# Editing an antibody Fv against a bacterial four helix bundle protein

Target, a four helix bundle protein from bacteria: MFKFENLKVYQKALVFADIVYRITNSWPKQEIYGLTNQFRRAAISIALNIAEGSSRTNKDFSHFLSLARGSCFECVAILMIAKNQKLITNNQYLDIYGKCLEMSKMLSSLRTKINGN

Starting Fv, with heavy chain (HC) and light chain (LC) each numbered sequentially: VH: DVQLQESGPSLVKPSQTLSLTCSVTGDSISRNFWSWIRKFPGNRLEYMGFVLNEEDKYYNPSLKSRISITRDTSKNQYYLDLNSVTTEDTATYYCANYPLTYWGQGTLVTVSA VL: DIVLTQSPATLSVTPGNSVSLSCRASQSVSFALHWYQQKSHESPRLLIKYARDRESGIPSRFSGSGSGTDFTLSINSVETEDFGMYFCQQDFDNPYTFGGGTKLEIK

Predicted complex (target, then binder):
């Protein structure tokens, strides 16, 4: 078992990616190469950046955690577009927004921890 | 440490509005989102909703027309309003952060004539 | 709504023995399944998050397993302080839901 698998934020990022895939499965087929693709890529990038950064020095890990946090912001931007296009309900929007915000805070806390050590 | 405490009436008449306050210490409510949960007689738990800010609020669809969750950042408090209550709304009400790591002590609210 | 079914409803155990509590989801919740303990006259306490990640300060005799639809909370060598209610909860999809609970009581 790789050490990053036990990181709480990594586990939450995997769940988040599953949610994004489930939600976008119901989206119109014309969105496959557009908004669906962009959302799924941004969601997956959160987990992938955490995993890649965990194999590196603390300075490099801090950079990858910043990239993961940026992917959270990208997910929020895509989520706002999806809401405006009526692809999601307001409750879905708030749920996913809350999950992105929580992960963003967890990533910031982890950066602080590794930089202070 | 974050501490949460519920306050409000313990008895409410049917058709009235149940109004509760959660007072938060040890964290600013403007930086997190904050939940209401209730426990019915018979140990059934229900997630009622949360507030992030004045415009971004999640409500359980079973309650959506009756529930309002609001906040006052100057008092570091957030509130539950549940309209048109019936005896089926009798429960212990908890405030908690999201993701439910800190809970208030709970307050029993009885709805009866 | 995602329904979480906990079994058994009541579990009687002699202190020192080990137990397993079941939670089954009506559809997949991935790892987004969390376990809480509620003792008499207390608020719920988070034990395990994301199916298997023990919360800080929770004794190692508590462990969680499973993913998707089938989840287990295990308590090795139950202590008298462990008696009370145990709930599972999912936050994979809204509305967030809780299981009906398992009462752990002294035999």
């Amino acid at each position: 078992m790789f050490k990053f698998e036990n990181l709480k934020v990594y586990q939450k990022a995997l769940v988040f990616a599953d949610i994004v895939y489930r939600i976008t499965n119901s989206w119109p087929k014309q969105e496959i190469y557009g908004l669906t693709n962009q959302f799924r890529r941004a969601a997956i990038s959160i987990a992938l950046n955490i995993a890649e950064g965990s194999s590196r020095t603390n300075k490099d890990f801090s950079h990858f955690l910043s990239l993961a946090r940026g992917s959270c912001f990208e997910c929020v931007a895509i989520l706002m577009i999806a809401k405006n296009q009526k692809l999601i309900t307001n409750n879905q929007y708030l749920d996913i927004y809350g999950k992105c915000l929580e992960m963003s805070k967890m990533l910031s806390s982890l950066r602080t921890k590794i930089n202070g050590n | 440490d974050v501490q949460l405490q519920e306050s409000g009436p313990s008895l409410v008449k049917p058709s009235q509005t149940l109004s509760l306050t959660c007072s938060v210490t040890g964290d600013s409510i403007s930086r997190n989102f904050w939940s209401w949960i209730r426990k019915f007689p018979g140990n059934r738990l229900e997630y009622m909703g949360f507030v992030l800010n004045e415009e971004d609020k999640y409500y359980n669809p079973s309650l959506k027309s009756r529930i309002s969750i609001t906040r006052d950042t100057s008092k570091n408090q957030y509130y539950l309003d549940l309209n048109s209550v019936t005896t089926e709304d009798t429960a212990t009400y908890y405030c908690a952060n999201y993701p439910l790591t800190y809970w208030g002590q709970g307050t029993l609210v009885t709805v009866s004539a | 709504d995602i329904v979480l079914t906990q079994s058994p409803a009541t579990l009687s155990v002699t202190p020192g023995n080990s137990v397993s509590l079941s939670c089954r989801a009506s559809q997949s919740v991935s790892f987004a399944l969390h376990w809480y303990q509620q003792k008499s006259h207390e608020s719920p306490r988070l034990l395990i998050k994301y199916a298997r990640d023990r919360e800080s300060g929770i004794p190692s005799r508590f462990s969680g397993s499973g993913s998707g639809t089938d989840f287990t909370l295990s308590i090795n060598s139950v202590e008298t302080e462990d008696f009370g209610m145990y709930f599972c909860q999912q936050d994979f999809d809204n509305p967030y839901t809780f299981g009906g609970g398992t009462k752990l009581e002294i035999k």

All structures and binding outcomes described here were computed by a structure prediction model, and none was measured.

## Design 1: HC Arg31 to Ser, LC Asp93 to Gln

Changing HC Arg31 to Ser and LC Asp93 to Gln made predicted binding stronger than in the starting Fv. HC Arg31 had formed a backbone hydrogen bond to target Lys105, whereas the serine only grazed target Leu101 and Lys105. LC Asp93 had formed a salt bridge with target Arg22, and the glutamine made only light contact with target Arg22 and Asp95.

Elsewhere, HC Tyr98 settled against target Glu102 and replaced LC Tyr50 as hydrogen-bond partner of target Lys12. LC Tyr50 met target Gln11, while some contacts with target Asn91 disappeared. This rearrangement may have outweighed the lost salt bridge. Both edits were kept.

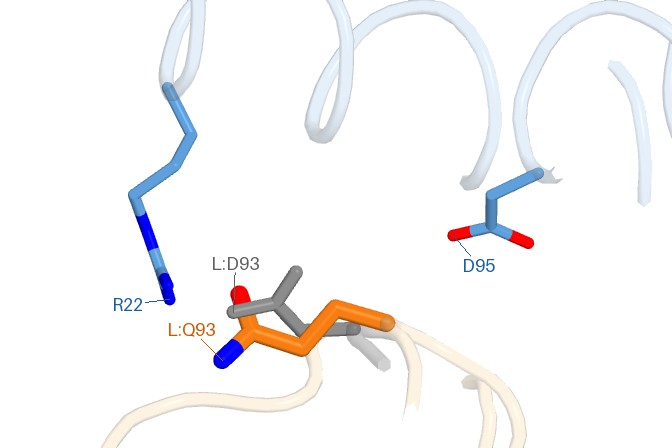
LC Asp93 to Gln beside target Arg22 and Asp95, with the old side chain gray, the new one orange and target residues blue. Throughout, dashed lines are the polar contacts of just the one model drawn; the text counts only contacts that most of the models share.

## Design 2: HC Ser31 to Thr, LC Phe92 to Gly

With HC Ser31 to Thr and LC Phe92 to Gly, the Fv ranked far worse than the best design so far and could not be placed reliably on the target. HC Ser31 had made little contact, but LC Phe92 had lain across target Val15, Asp18, Ile19 and Arg22. Removing a ring that covered nonpolar helix surface was the likelier cause, although the edits were not separated. Neither was kept.

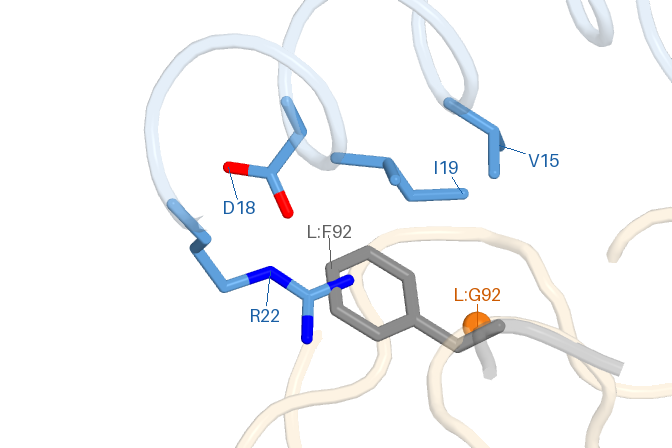
LC Phe92 to Gly, with target Val15, Asp18, Ile19 and Arg22.

## Design 3: HC Phe33 to Gln, LC Ser30 to Asp

HC Phe33 to Gln with LC Ser30 to Asp was predicted to impair binding severely, and the pair was dropped. HC Phe33 had rested on target Gly98, where the absence of a side chain lets a ring approach the helix closely. Glutamine scarcely reached it. LC Ser30 had hydrogen-bonded to target Asp18, and aspartate replaced that bond with a close approach of negative charges. Poorer packing and repulsion may both have contributed.

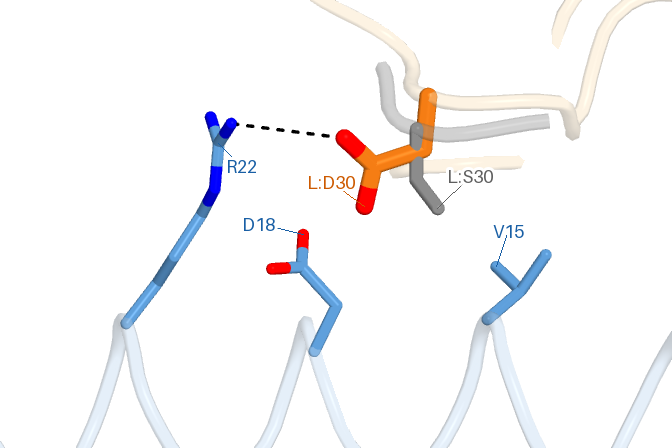
LC Ser30 to Asp near target Val15, Asp18 and Arg22.

## Design 4: LC Phe92 to Glu, LC Asn94 to Arg

The combination of LC Phe92 to Glu and LC Asn94 to Arg was far inferior by the score and was discarded. No dependable complex emerged, so only the old contacts offered clues. Glutamate would have brought a charge to target Val15 and Ile19, which the ring had covered. Arginine may have been too long for the site where LC Asn94 met target Asp95.

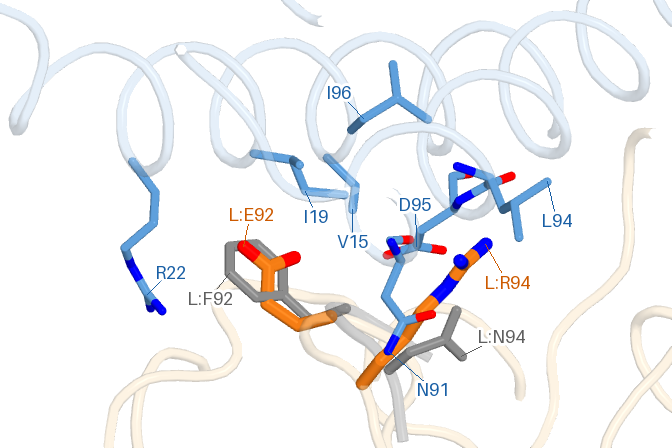
LC Phe92 to Glu and LC Asn94 to Arg, laid onto the earlier design's pose near target Val15, Ile19, Arg22 and Asp95.

## Design 5: HC Leu52 to Phe, LC Asp91 to Tyr

Predicted binding was much weaker after HC Leu52 to Phe and LC Asp91 to Tyr, and neither edit was retained. HC Leu52 had packed against target Tyr97, and LC Asp91 had made a backbone hydrogen bond to target Lys99. The larger aromatic groups may have crowded these sites, but the modelled complex was too uncertain to tell.

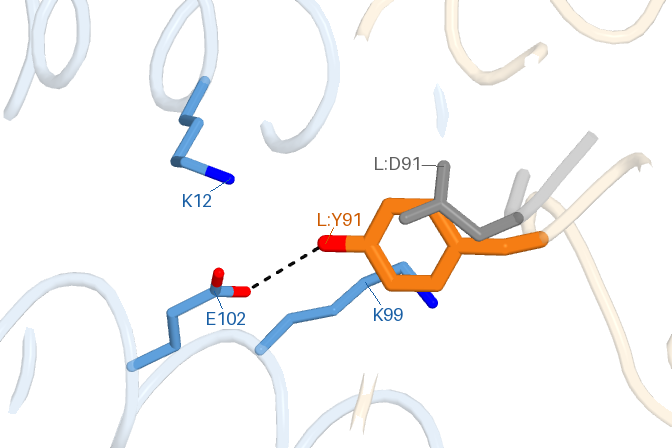
LC Asp91 to Tyr, with target Lys12, Lys99 and Glu102.

## Design 6: LC Asp53 to Thr

The single edit LC Asp53 to Thr was predicted to improve binding. In the second LC binding loop, aspartate had only brushed target Lys8 and Gln11. Threonine packed against the lysine and hydrogen-bonded to the glutamine. Its methyl and hydroxyl groups offer both nonpolar and polar contact, which apparently served better than a loosely placed negative charge. The edit joined those from design 1.

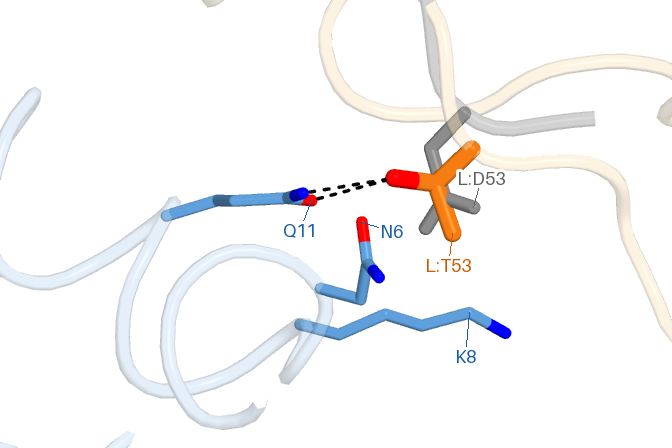
LC Asp53 to Thr beside target Asn6, Lys8 and Gln11.

## Design 7: HC Tyr58 to His, LC Lys49 to Arg

Editing HC Tyr58 to His and LC Lys49 to Arg gave a design that ranked worse, so both were set aside. HC Tyr58 had leaned on target Asn91, whereas histidine lay against target Asp95. At LC framework position 49, a faint contact with target Gln11 became an equally faint one with target Glu102. These shifts did not clearly explain the decline.

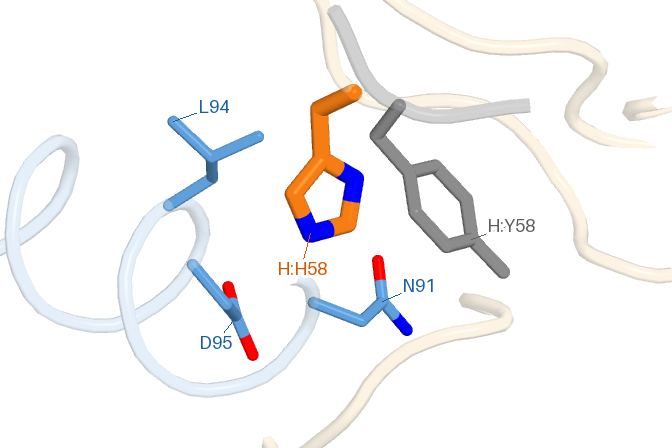
HC Tyr58 to His near target Asn91, Leu94 and Asp95.

## Design 8: LC Ala32 to Tyr, LC Asn94 to Lys

Together, LC Ala32 to Tyr and LC Asn94 to Lys were predicted to be very harmful and were rejected. The model found no trustworthy placement for this Fv. The alanine had sat against target Val15 and the asparagine against target Asp95. Since short side chains already reached the target, longer ones may have had no room.

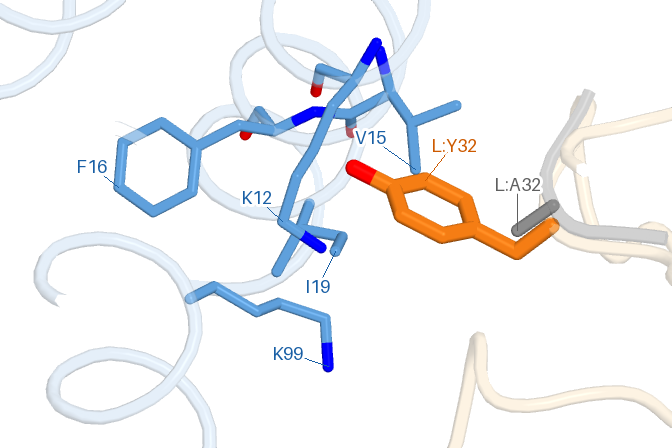
LC Ala32 to Tyr, laid onto the earlier design's pose among target Lys12, Val15, Phe16, Ile19 and Lys99.

## Design 9: LC Ala32 to Ser, LC Asn94 to Trp

A design carrying LC Ala32 to Ser and LC Asn94 to Trp ranked far worse and was not carried forward. Serine preserved the contact with target Val15, but tryptophan hardly engaged target Asp95. Although HC Tyr58 gained contacts with target Leu94, HC Phe50 and HC Asp56 lost theirs, and HC Leu52 left target Tyr97. The bulky indole may have displaced the neighboring HC loop.

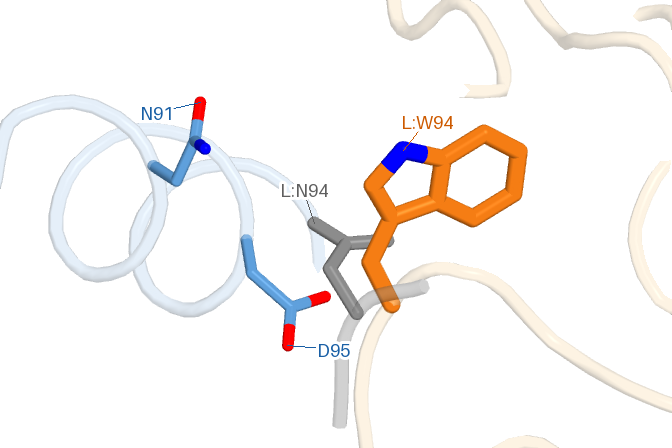
LC Asn94 to Trp beside target Asn91 and Asp95.

## Design 10: HC Pro99 to Arg, LC Phe92 to Gly

HC Pro99 to Arg and LC Phe92 to Gly left predicted binding much weaker, and both were dropped. The arginine kept proline's contact with target Glu102 and added a salt bridge to it. The glycine made a backbone hydrogen bond to target Arg22 but gave up all the ring's packing. As in designs 2 and 4, losing LC Phe92 accompanied a steep decline, suggesting that new polar bonds could not replace it.

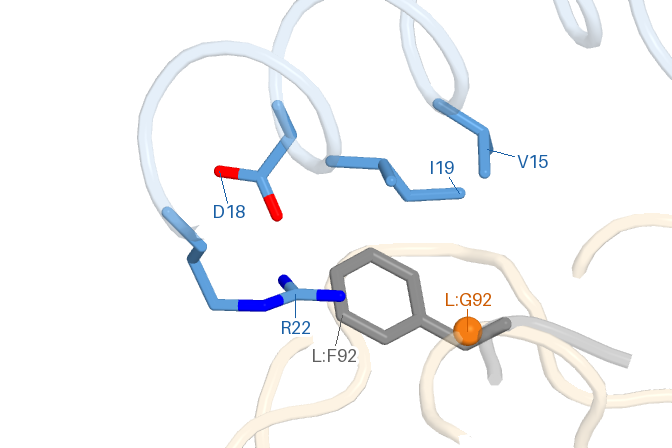
LC Phe92 to Gly opposite target Val15, Asp18, Ile19 and Arg22.

## Design 11: HC Tyr58 to Trp, LC Asp91 to Glu

With HC Tyr58 to Trp and LC Asp91 to Glu, the design was inferior by the score and was set aside. Tryptophan stayed against target Asn91 and added a hydrogen bond. Glutamate retained the backbone bond to target Lys99 and formed a salt bridge with target Lys12, but it also approached the negative target Glu102. HC Tyr98 lost its contacts with both target Lys12 and Glu102. Repulsion and this disturbance may have cost more than the new bonds supplied.

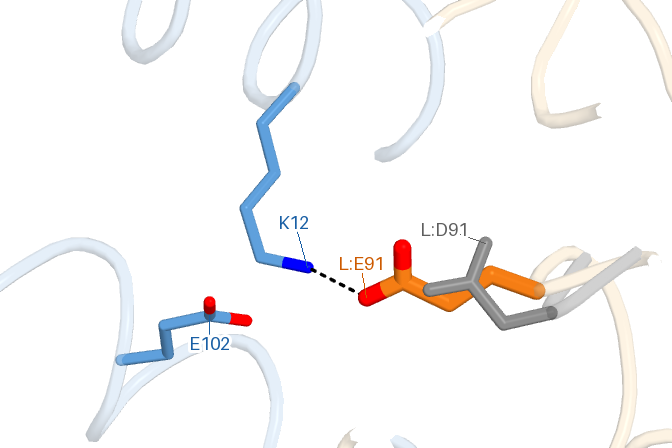
LC Asp91 to Glu, with target Lys12 and Glu102.

## Design 12: HC Phe50 to Ile, HC Pro99 to His

The pairing of HC Phe50 to Ile with HC Pro99 to His was predicted to impair binding and was not kept. The phenylalanine had packed against target Leu94, whereas isoleucine found no lasting contact. Histidine remained against target Glu102 and hydrogen-bonded to it, while HC Tyr98 lost its bond to target Lys12. The missing hydrophobic contact was a plausible cause, though it was not isolated.

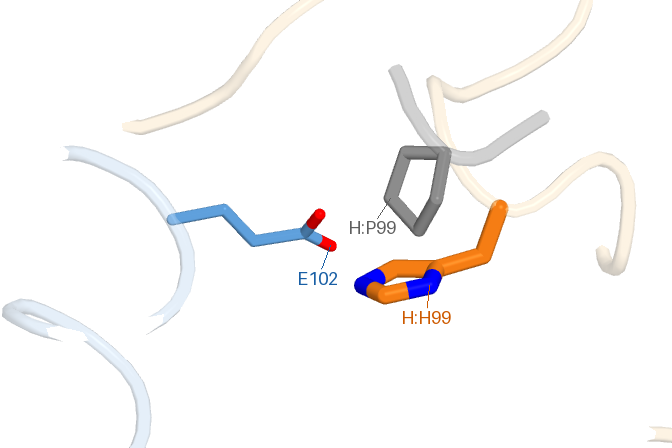
HC Pro99 to His beside target Glu102.

## Design 13: LC Gln93 to Asp, LC Asn94 to Arg

After LC Gln93 to Asp and LC Asn94 to Arg, the Fv ranked far worse, and both edits were discarded. The restored aspartate did not recover its original salt bridge, and glutamine's light contacts were gone. Arginine lay against target Asp95, as asparagine had, and bonded to the backbone of target Asn91. Nearby, LC Phe92 lost contact with target Asp18, hinting that the third LC binding loop had shifted.

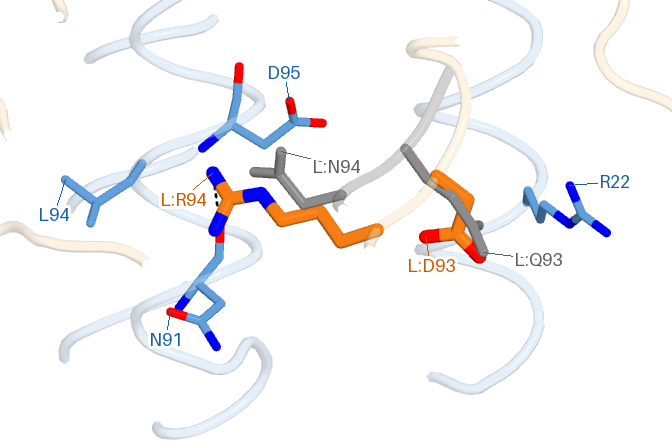
LC Gln93 to Asp and LC Asn94 to Arg near target Arg22, Asn91, Leu94 and Asp95.

## Design 14: LC Phe31 to Ile, LC Asn94 to Thr

Together, LC Phe31 to Ile and LC Asn94 to Thr were predicted to be helpful. The phenylalanine had only skimmed target Val15, whereas isoleucine packed against both target Gln11 and Val15. Threonine preserved the contact with target Asp95. LC Arg52 also reached target Met1 and hydrogen-bonded to target Asn6, although HC Tyr98 lost its bond to target Lys12. The compact, branched side chains may have seated the LC better, but neither could be credited alone. Both were kept.

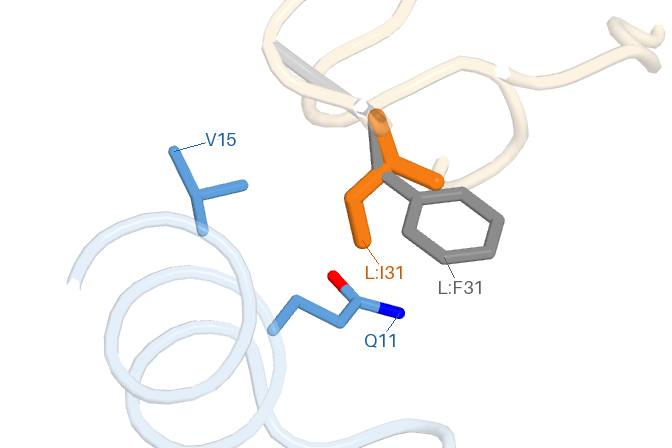
LC Phe31 to Ile beside target Gln11 and Val15.

## Design 15: LC Thr94 to Arg

On its own, LC Thr94 to Arg made predicted binding much weaker, so threonine stayed. Arginine kept the packing against target Asp95, added a salt bridge to it and bonded to the backbone of target Asn91. However, LC Tyr50 lost contact with target Lys8, and LC Arg52 with target Met1 and the Glu5 backbone. Accommodating the long side chain may have tilted the Fv, so that a local gain cost contacts farther away.

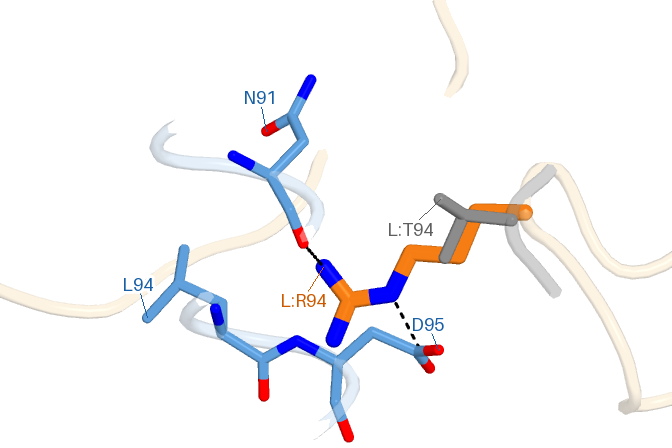
LC Thr94 to Arg near target Asn91, Leu94 and Asp95.

## The final design

Design 14 was the best overall, ranking far better than the starting Fv, with a confidently predicted interface. It carried HC Arg31 to Ser, LC Phe31 to Ile, LC Asp53 to Thr, LC Asp93 to Gln and LC Asn94 to Thr.

Final sequences: VH: DVQLQESGPSLVKPSQTLSLTCSVTGDSISSNFWSWIRKFPGNRLEYMGFVLNEEDKYYNPSLKSRISITRDTSKNQYYLDLNSVTTEDTATYYCANYPLTYWGQGTLVTVSA VL: DIVLTQSPATLSVTPGNSVSLSCRASQSVSIALHWYQQKSHESPRLLIKYARTRESGIPSRFSGSGSGTDFTLSINSVETEDFGMYFCQQDFQTPYTFGGGTKLEIK

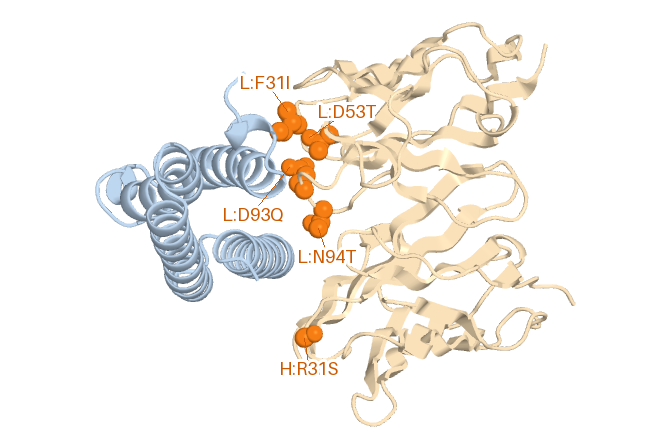
The whole final complex, with the target pale blue, the binder pale orange and side chains that differ from the start as orange spheres.

## What this target wanted from a binder

The predictions favored nonpolar cover for the target helix bearing Val15 and Ile19, supplied by aromatic LC Phe92, branched LC Ile31 and small LC Ala32. Beside this patch they favored short hydroxyl side chains: LC Ser30 at target Asp18, and LC Thr53 at target Lys8 and Gln11. Only the edit to LC Thr53 was shown to improve the prediction by itself.

Along the target stretch from Asn91 to Lys105, the preferred design kept aromatic HC Phe33, Phe50 and Tyr58, together with HC Leu52, HC Pro99 and LC Asp91. It placed neutral HC Ser31 and LC Gln93 at formerly charged sites, and compact LC Thr94 against target Asp95. LC Tyr50, LC Tyr96 and HC Tyr98 also lined the interface but were never edited.

The predictions disfavored removing LC Phe92, placing an acid beside target Asp18, enlarging LC position 32 or 91, and putting long or bulky residues at LC position 94. Most of these warnings rested on paired edits, but arginine at LC 94 was predicted to be harmful alone. Added salt bridges did not rescue designs that lost packing elsewhere.